# Designing a minibinder against toxin RelE2

The site on RelE2, a toxin from Caulobacterales, poses a problem of mixed chemistry. Its strands expose aliphatic and aromatic side chains close to arginines, while neighbouring loops offer threonines and an aspartate. A binder has to cover the nonpolar surface while leaving those polar groups with partners or access to water.

Target sequence: MAQVVWTWRALADLTAIRDYIGQFSPLAAQRMALRLKTAADSLAEYPERGRLATATLRELVVVPPYVIRYYVADGLVHIVRIRHAARL

Starting minibinder, 68 residues: ESLAEILEKNPSFFFAYAKAKSKGKEKAWEEKMREILRKKYGLSESTIARILRIAKRHYEAEKEDEEQ

Computed backbone of the complex, before any changes:
């Protein structure tokens, strides 16, 4: 089982998403943040679940409208960004 | 402490790399990071080298993502 490492940028992305949704609903923001974190952390068990997005980056698309960009290296899963699918 | 925990607790290492790279000061960044990692965590040179490589790859991965 691989370990999951969040980059500073990915943690900032998660915070920004939570803050944005929280302007409309704090409960929805908390639920979305949990869904995104849980989905990213699940990659520890199945690191190659996401589809290739670039030569090295994969993306996990199971939490619409968000996409989790990551790569696998050095026995670790590196969460790089969380992006809104409409802005890819 | 695990490698993942060290990386997560020290995000400033990765910020500093991006700045150092833009200024052509990567060697100075590496020397400073080796000293901090050795002193604070007592890490071997091979583990330190791995951490430095990961920081550079995080920067490269962020750049690759931005090109999309």

All structures and binding effects here come from computation, and only experiments could confirm them.

In the starting model, binder helix 1 lies against target Gln3 and Val5, and helix 2 meets target Trp8. Helix 4 runs from target Asp74 past Tyr71 to the threonines and arginines. Mutations always refer to the binder, and each mutant is made from and compared with the current lead, initially the starting design.

## p.Ile54Val/p.Asp65Ala

The predicted effect of p.Ile54Val/p.Asp65Ala is negative. On helix 4 of the lead, Ile54 rests against target His78, and Asp65 forms salt bridges with target Arg69, Arg81 and Arg83. Valine trims the nonpolar side chain and alanine removes the charge. Either could matter, and the mutant cannot be placed reliably enough to read its contacts.

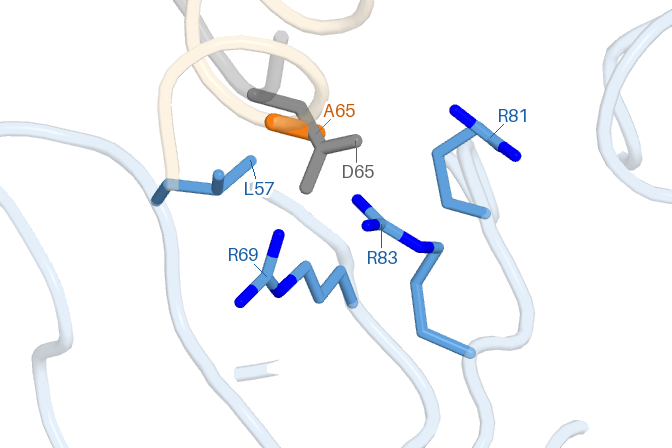
Binder p.Asp65Ala, with the old side chain in gray, the new one in orange, and target Leu57, Arg69, Arg81 and Arg83 in blue. Here and below, any dashes link polar atoms that lie close in one sampled model; the discussion ignores those that don't recur across predictions.

## p.Glu1Met/p.Phe15Lys

The mutant p.Glu1Met/p.Phe15Lys comes out ahead in the prediction and becomes the current lead. Binder position 1 has no lasting contact before or after. On helix 2, Lys15 lies against target Trp8 as phenylalanine did, and binder Phe14 now joins it. Lysine can suit an indole ring while tolerating solvent, though neither mutation is tested alone.

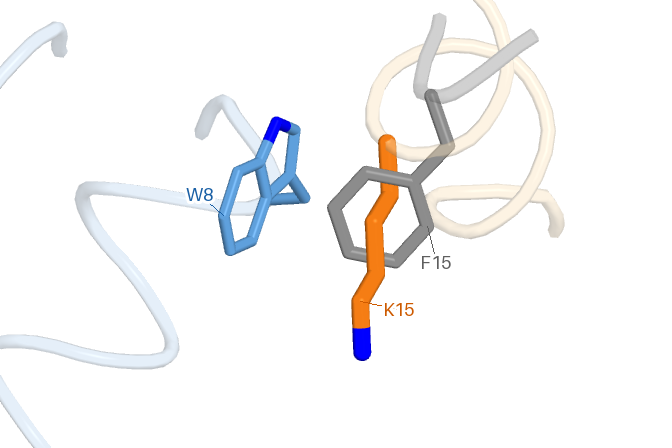
Binder p.Phe15Lys beside target Trp8.

## p.Ala61Lys/p.Glu64Pro

Together, p.Ala61Lys/p.Glu64Pro are predicted to weaken binding greatly. In the lead, Ala61 sits against target Tyr71 and Val80, while Glu64 hydrogen-bonds to the target loop of Thr54, Ala55 and Thr56. No dependable complex emerges for the mutant. Proline cannot make those bonds and probably distorts helix 4, and lysine may crowd a nonpolar spot.

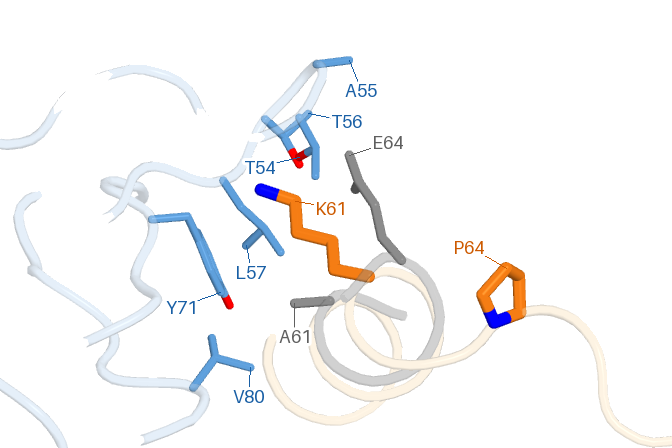
Binder p.Ala61Lys/p.Glu64Pro laid onto the earlier design's pose, with target Thr54, Thr56, Tyr71 and Val80.

## p.Leu3Pro/p.Asp65Leu

With p.Leu3Pro/p.Asp65Leu, the design is expected to be a much weaker binder. The lead's Leu3 only grazes target Leu76, whereas its Asp65 pairs with the target arginines. The new contacts are uncertain, but leucine offers those arginines no countercharge, and proline may disturb the start of helix 1.

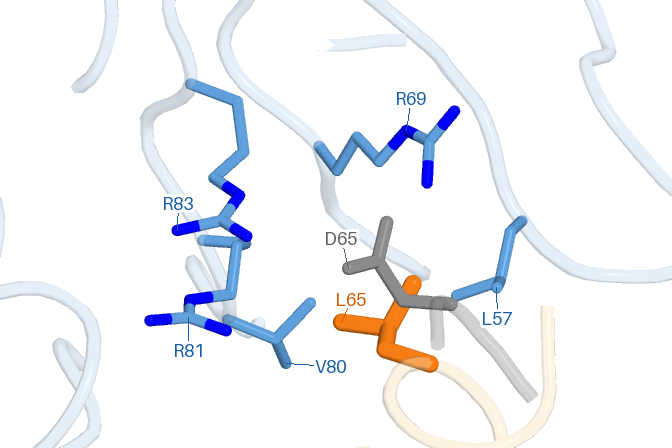
Binder p.Asp65Leu among target Leu57, Arg69, Arg81 and Arg83.

## p.Phe14Leu

On its own, p.Phe14Leu comes out behind in the prediction. Phe14 on binder helix 2 leans on target Trp8 in the lead, and the leucine version has no trustworthy placement. The aromatic ring may help this lead by meeting the indole or by supporting the binder's own fold.

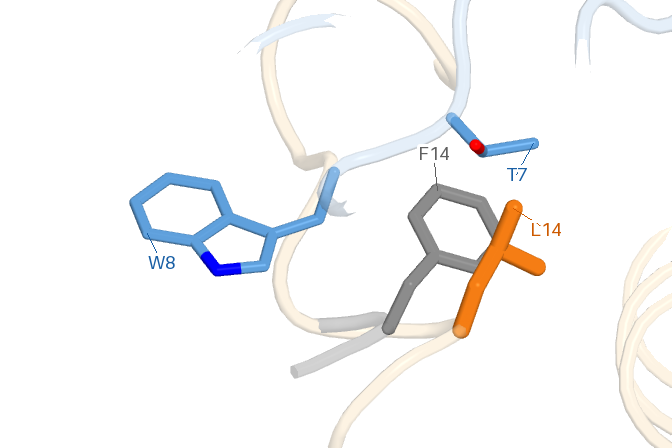
Binder p.Phe14Leu near target Thr7 and Trp8.

## p.Phe14Leu/p.Glu62Ala

For p.Phe14Leu/p.Glu62Ala, the predicted effect is strongly negative. Besides losing the ring that meets target Trp8, the binder loses a helix 4 glutamate that lies against target Arg9. Its position on the target is unresolved. The setback exceeds that of p.Phe14Leu alone, suggesting that Glu62 contributes, perhaps through charge attraction.

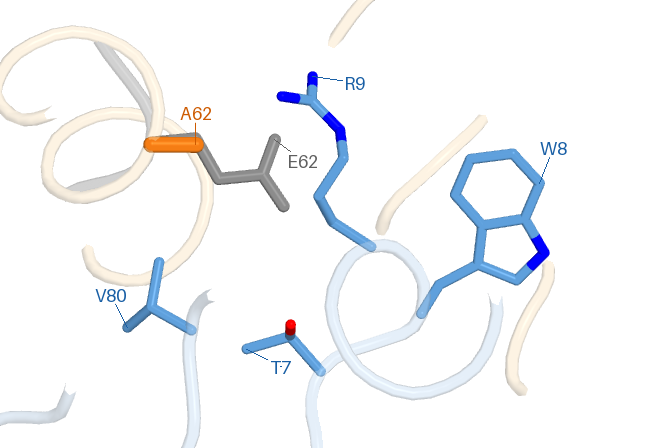
Binder p.Glu62Ala with target Thr7, Trp8, Arg9 and Val80.

## p.Arg50Trp/p.Asp65Ser

The prediction puts p.Arg50Trp/p.Asp65Ser far behind the current lead. There, Arg50 on helix 4 hydrogen-bonds to the backbone of target Asp74, and Asp65 engages the target arginines. Tryptophan lacks arginine's flexible reach, and serine is polar but uncharged. Both losses are plausible causes, although no reliable model shows the new contacts.

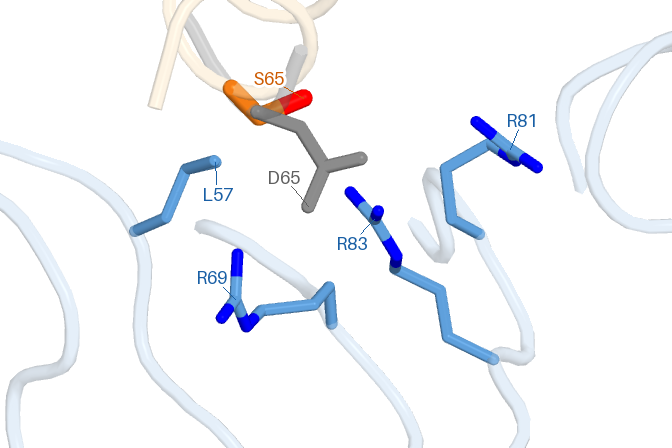
Binder p.Asp65Ser laid onto the earlier design's pose, near target Arg69, Arg81 and Arg83.

## p.Ala4Thr

Predicted binding is essentially unchanged by p.Ala4Thr, which is not carried forward. Ala4 on binder helix 1 touches target Gln3. Threonine keeps that contact, adds a hydrogen bond to it and reaches target Val5. An exposed hydrogen bond may gain little because it replaces bonds to water.

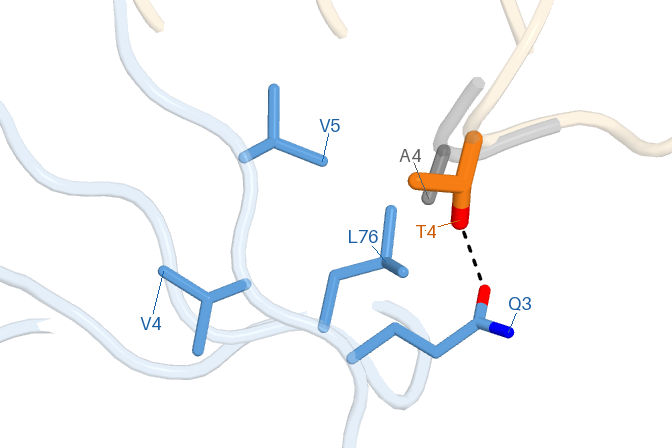
Binder p.Ala4Thr beside target Gln3, Val4, Val5 and Leu76.

## p.Pro11Glu/p.Glu64Met

A much weaker binder is expected from p.Pro11Glu/p.Glu64Met. In the lead, Pro11 on helix 2 just brushes target Trp8, while Glu64 bonds to the target's threonine loop. The mutant's binding geometry is uncertain. Methionine has similar length to glutamate but accepts hydrogen bonds poorly, and replacing proline might alter how helix 2 begins.

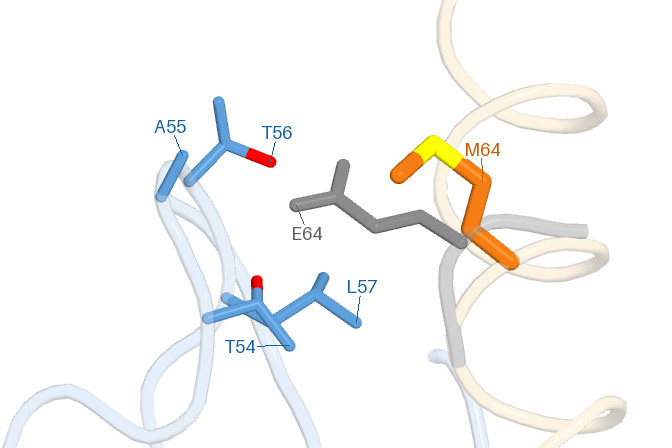
Binder p.Glu64Met laid onto the earlier design's pose, with target Thr54, Ala55, Thr56 and Leu57.

## p.Ile36Phe/p.His58Arg

The pair p.Ile36Phe/p.His58Arg is predicted to strengthen binding, and both mutations enter the lead. Position 36 on binder helix 3 has no persistent target contact in either form. On helix 4, His58 touches target Thr7, Tyr71 and His78, hydrogen-bonding to the last, whereas Arg58 keeps only Thr7.

Elsewhere, binder Leu3 settles against target Leu76, and binder Ile54 and Arg57 against target Asp74. Binder Phe14, Arg57 and Ala61 leave target Trp8, Tyr71 and Val80, respectively. This exchange does not clearly explain the gain.

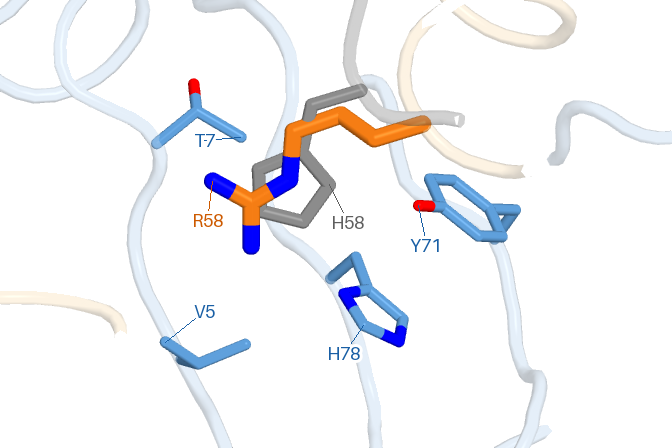
Binder p.His58Arg with target Val5, Thr7, Tyr71 and His78.

## p.Glu8Phe

The single mutation p.Glu8Phe has a negative predicted effect. Glu8 on binder helix 1 lies against target Val5 and hydrogen-bonds to the backbone of target Trp6. Phe8 instead touches target Leu11 and makes a backbone hydrogen bond to target Trp8, while binder Arg57 loses its packing against target Asp74. The new contacts apparently do not repay the lost bond to the strand.

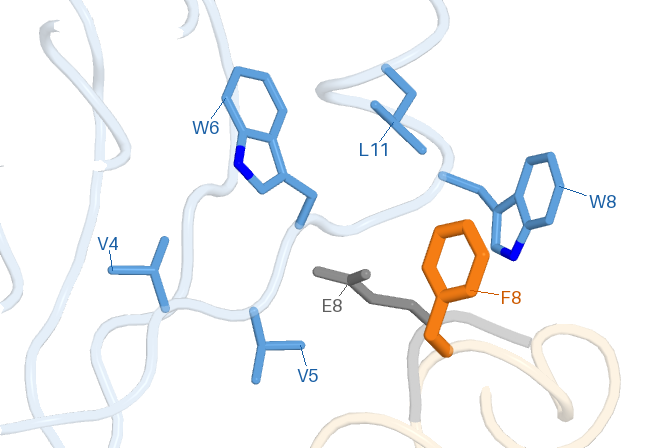
Binder p.Glu8Phe near target Val5, Trp6, Trp8 and Leu11.

## p.Ala61Tyr/p.Asp65Tyr

The mutant p.Ala61Tyr/p.Asp65Tyr falls far behind in the prediction. Large rings replace both the methyl group facing target Tyr71 and the carboxylate facing the target arginines. No convincing placement results. The bulk may hold helix 4 away from the target, though the lost charge could be sufficient.

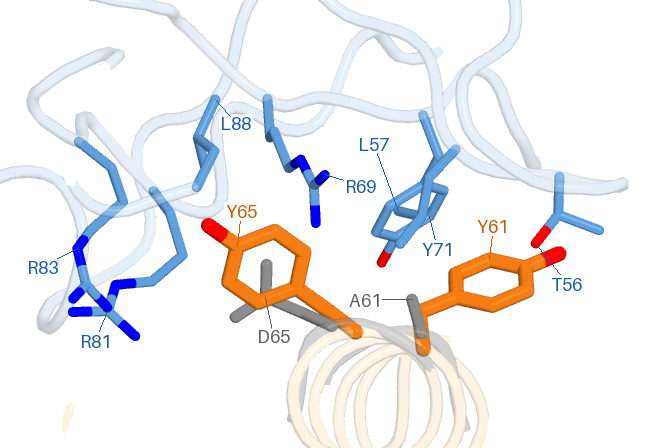
Binder p.Ala61Tyr/p.Asp65Tyr with target Leu57, Arg69, Tyr71, Arg81 and Arg83.

## p.Leu3Phe/p.Ala61Thr

Binding is predicted to weaken with p.Leu3Phe/p.Ala61Thr. Binder Phe3 meets target Leu76 as leucine did, and Thr61 adds target Leu57 to the existing Tyr71 contact. Binder Arg57 shifts its packing from target Asp74 to Tyr71, and binder Leu7 loses target Val5. The larger ring may displace helix 1, or threonine's hydroxyl may suit its nonpolar surroundings poorly.

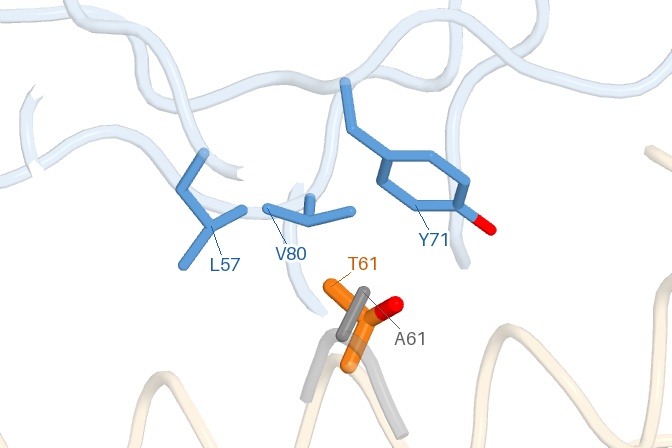
Binder p.Ala61Thr beside target Leu57, Tyr71 and Val80.

## p.Pro11Thr/p.Asp65Leu

The predicted effect of p.Pro11Thr/p.Asp65Leu is sharply negative. In the current lead, Pro11 rests on target Trp8, and Asp65 touches target Leu57 while pairing with the arginines. The mutant's contacts cannot be assigned. Leucine at 65 again accompanies a large setback, which points to the missing charge without excluding a role for Pro11.

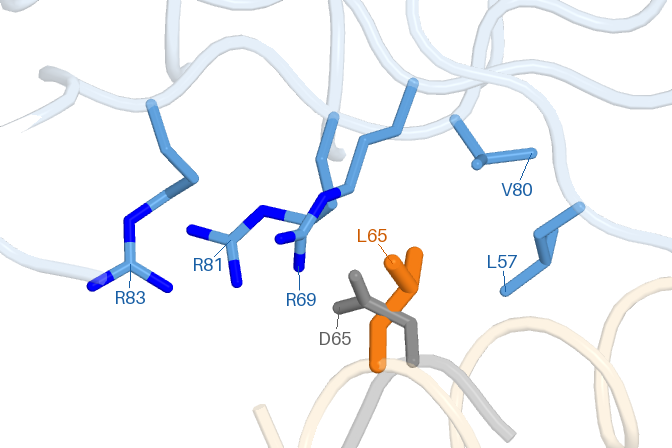
Binder p.Asp65Leu with target Leu57, Arg69, Val80, Arg81 and Arg83.

## p.Leu7Ala/p.Glu64Arg

The mutant p.Leu7Ala/p.Glu64Arg is expected to be a far weaker binder. The lead's Leu7 covers target Val5, and its Glu64 hydrogen-bonds to target Thr54 and Thr56. Although the new arrangement is unresolved, alanine presumably covers less surface, and arginine brings hydrogen-bond donors to a loop that seems to prefer an acceptor.

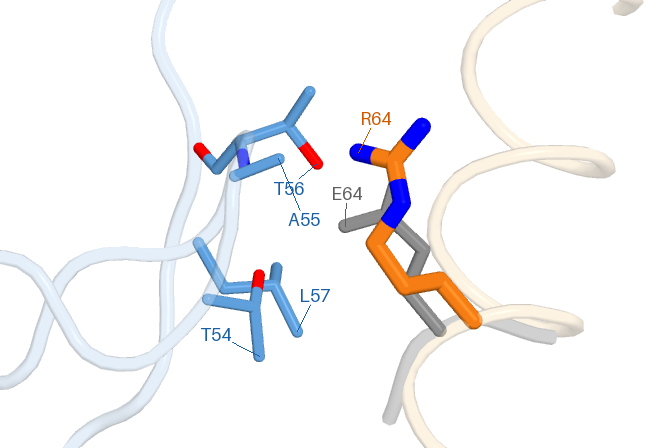
Binder p.Glu64Arg laid onto the earlier design's pose, beside target Thr54, Ala55, Thr56 and Leu57.

## p.Ala61Val/p.Gln68His

With p.Ala61Val/p.Gln68His, the predicted effect is positive, giving a new lead. Binder Val61 keeps target Tyr71 and also reaches target Thr56 and Leu57. At the binder's C terminus, His68 retains glutamine's contact with target Thr54 but not with Arg69. Binder Arg57 moves its packing from target Asp74 to Tyr71 and Ala73. Valine has threonine's shape without the hydroxyl and may fill this nonpolar space better, but its share of the gain is not isolated.

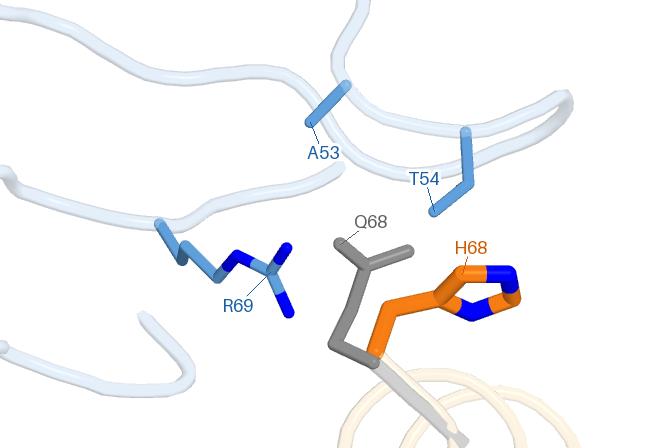
Binder p.Gln68His near target Ala53, Thr54 and Arg69.

## p.His68Ser

A stronger binder is expected from p.His68Ser, which becomes the current lead. Binder His68 lies against target Thr54, whereas serine hydrogen-bonds to target Arg69. As the only mutation, it accounts for the gain, plausibly because a small hydroxyl partners arginine better than an imidazole ring does.

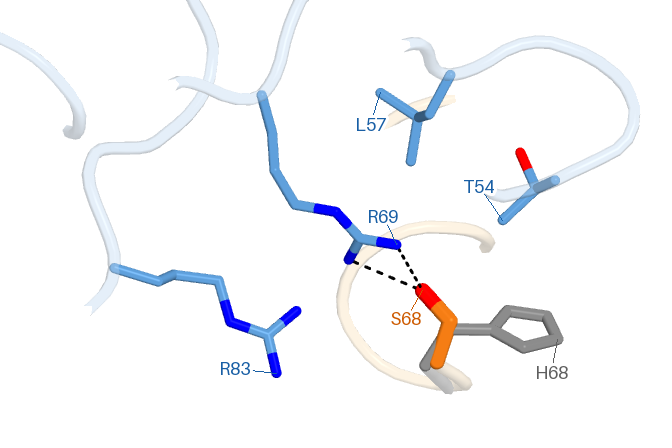
Binder p.His68Ser with target Thr54, Leu57, Arg69 and Arg83.

## p.Ala4Gln/p.Arg50Asn

The combination p.Ala4Gln/p.Arg50Asn comes out behind in the prediction. Binder Gln4 trades alanine's contact with target Gln3 for one with Val5 and a hydrogen bond to the backbone of Val4. Binder Asn50 only skims target Asp74, losing arginine's bond to that backbone, and binder Glu8 stops packing against target Trp6. Asparagine may be too short, though either mutation could be responsible.

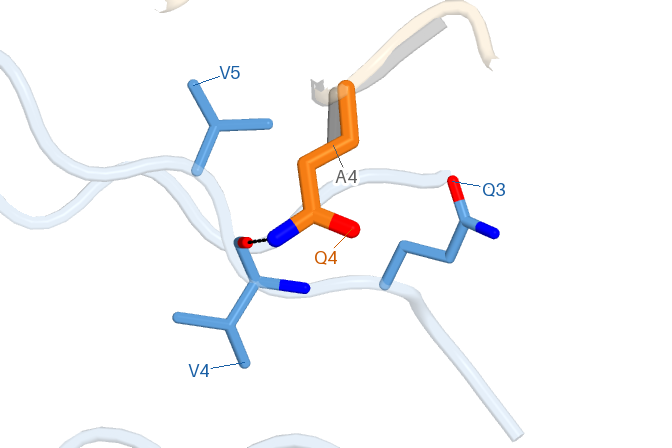
Binder p.Ala4Gln beside target Gln3, Val4 and Val5.

## p.Glu1Met/p.Phe15Lys/p.Ile36Phe/p.His58Arg/p.Ala61Val/p.Gln68Ser

These accumulated mutations define the best design overall, the lead reached with p.His68Ser. It comes out far ahead of the starting design in the prediction, and its interface is modelled with confidence.

Final sequence: MSLAEILEKNPSFFKAYAKAKSKGKEKAWEEKMREFLRKKYGLSESTIARILRIAKRRYEVEKEDEES

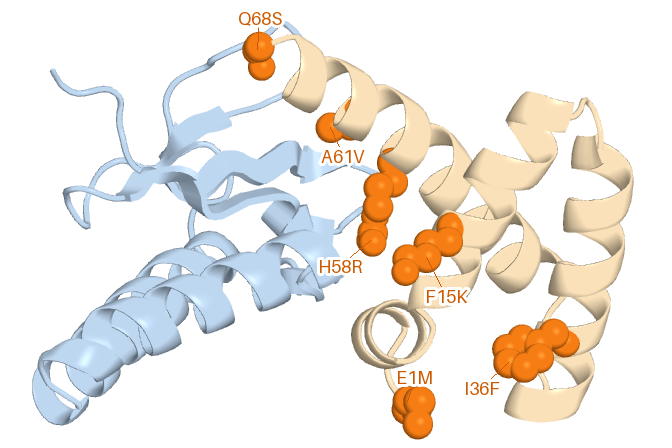
The whole final complex, with the target in pale blue, the binder in pale orange and side chains that differ from the start as orange spheres.

## What the predictions favor against RelE2

The predictions most consistently favor acidic residues on binder helix 4. Glu64 hydrogen-bonds to target Thr54 and Thr56, and Asp65 forms salt bridges with target Arg69 and Arg81. Every mutant replacing either falls behind, although each also carries another mutation. Nearby, the favored residues are a compact nonpolar valine at binder position 61, against target Leu57 and Tyr71, and a small polar serine at 68, bonded to target Arg69.

Earlier on that helix, binder Arg50 and Arg57 hold the backbone and charge of target Asp74, with binder Ile54 alongside and binder Arg58 against target Thr7. At the N-terminal end, nonpolar binder Leu3, Leu7 and Pro11 cover target Leu76, Val5 and Trp8, respectively, while binder Glu8 supplies an acceptor for the backbone of target Trp6.

The predictions argue against removing the interface acids, probably including Glu62. With less certainty, because the mutations come in pairs, they also disfavor new prolines within helices, bulky or polar residues at binder position 61, and replacing Arg50. Added contacts alone, as with threonine at binder position 4, need not improve predicted binding.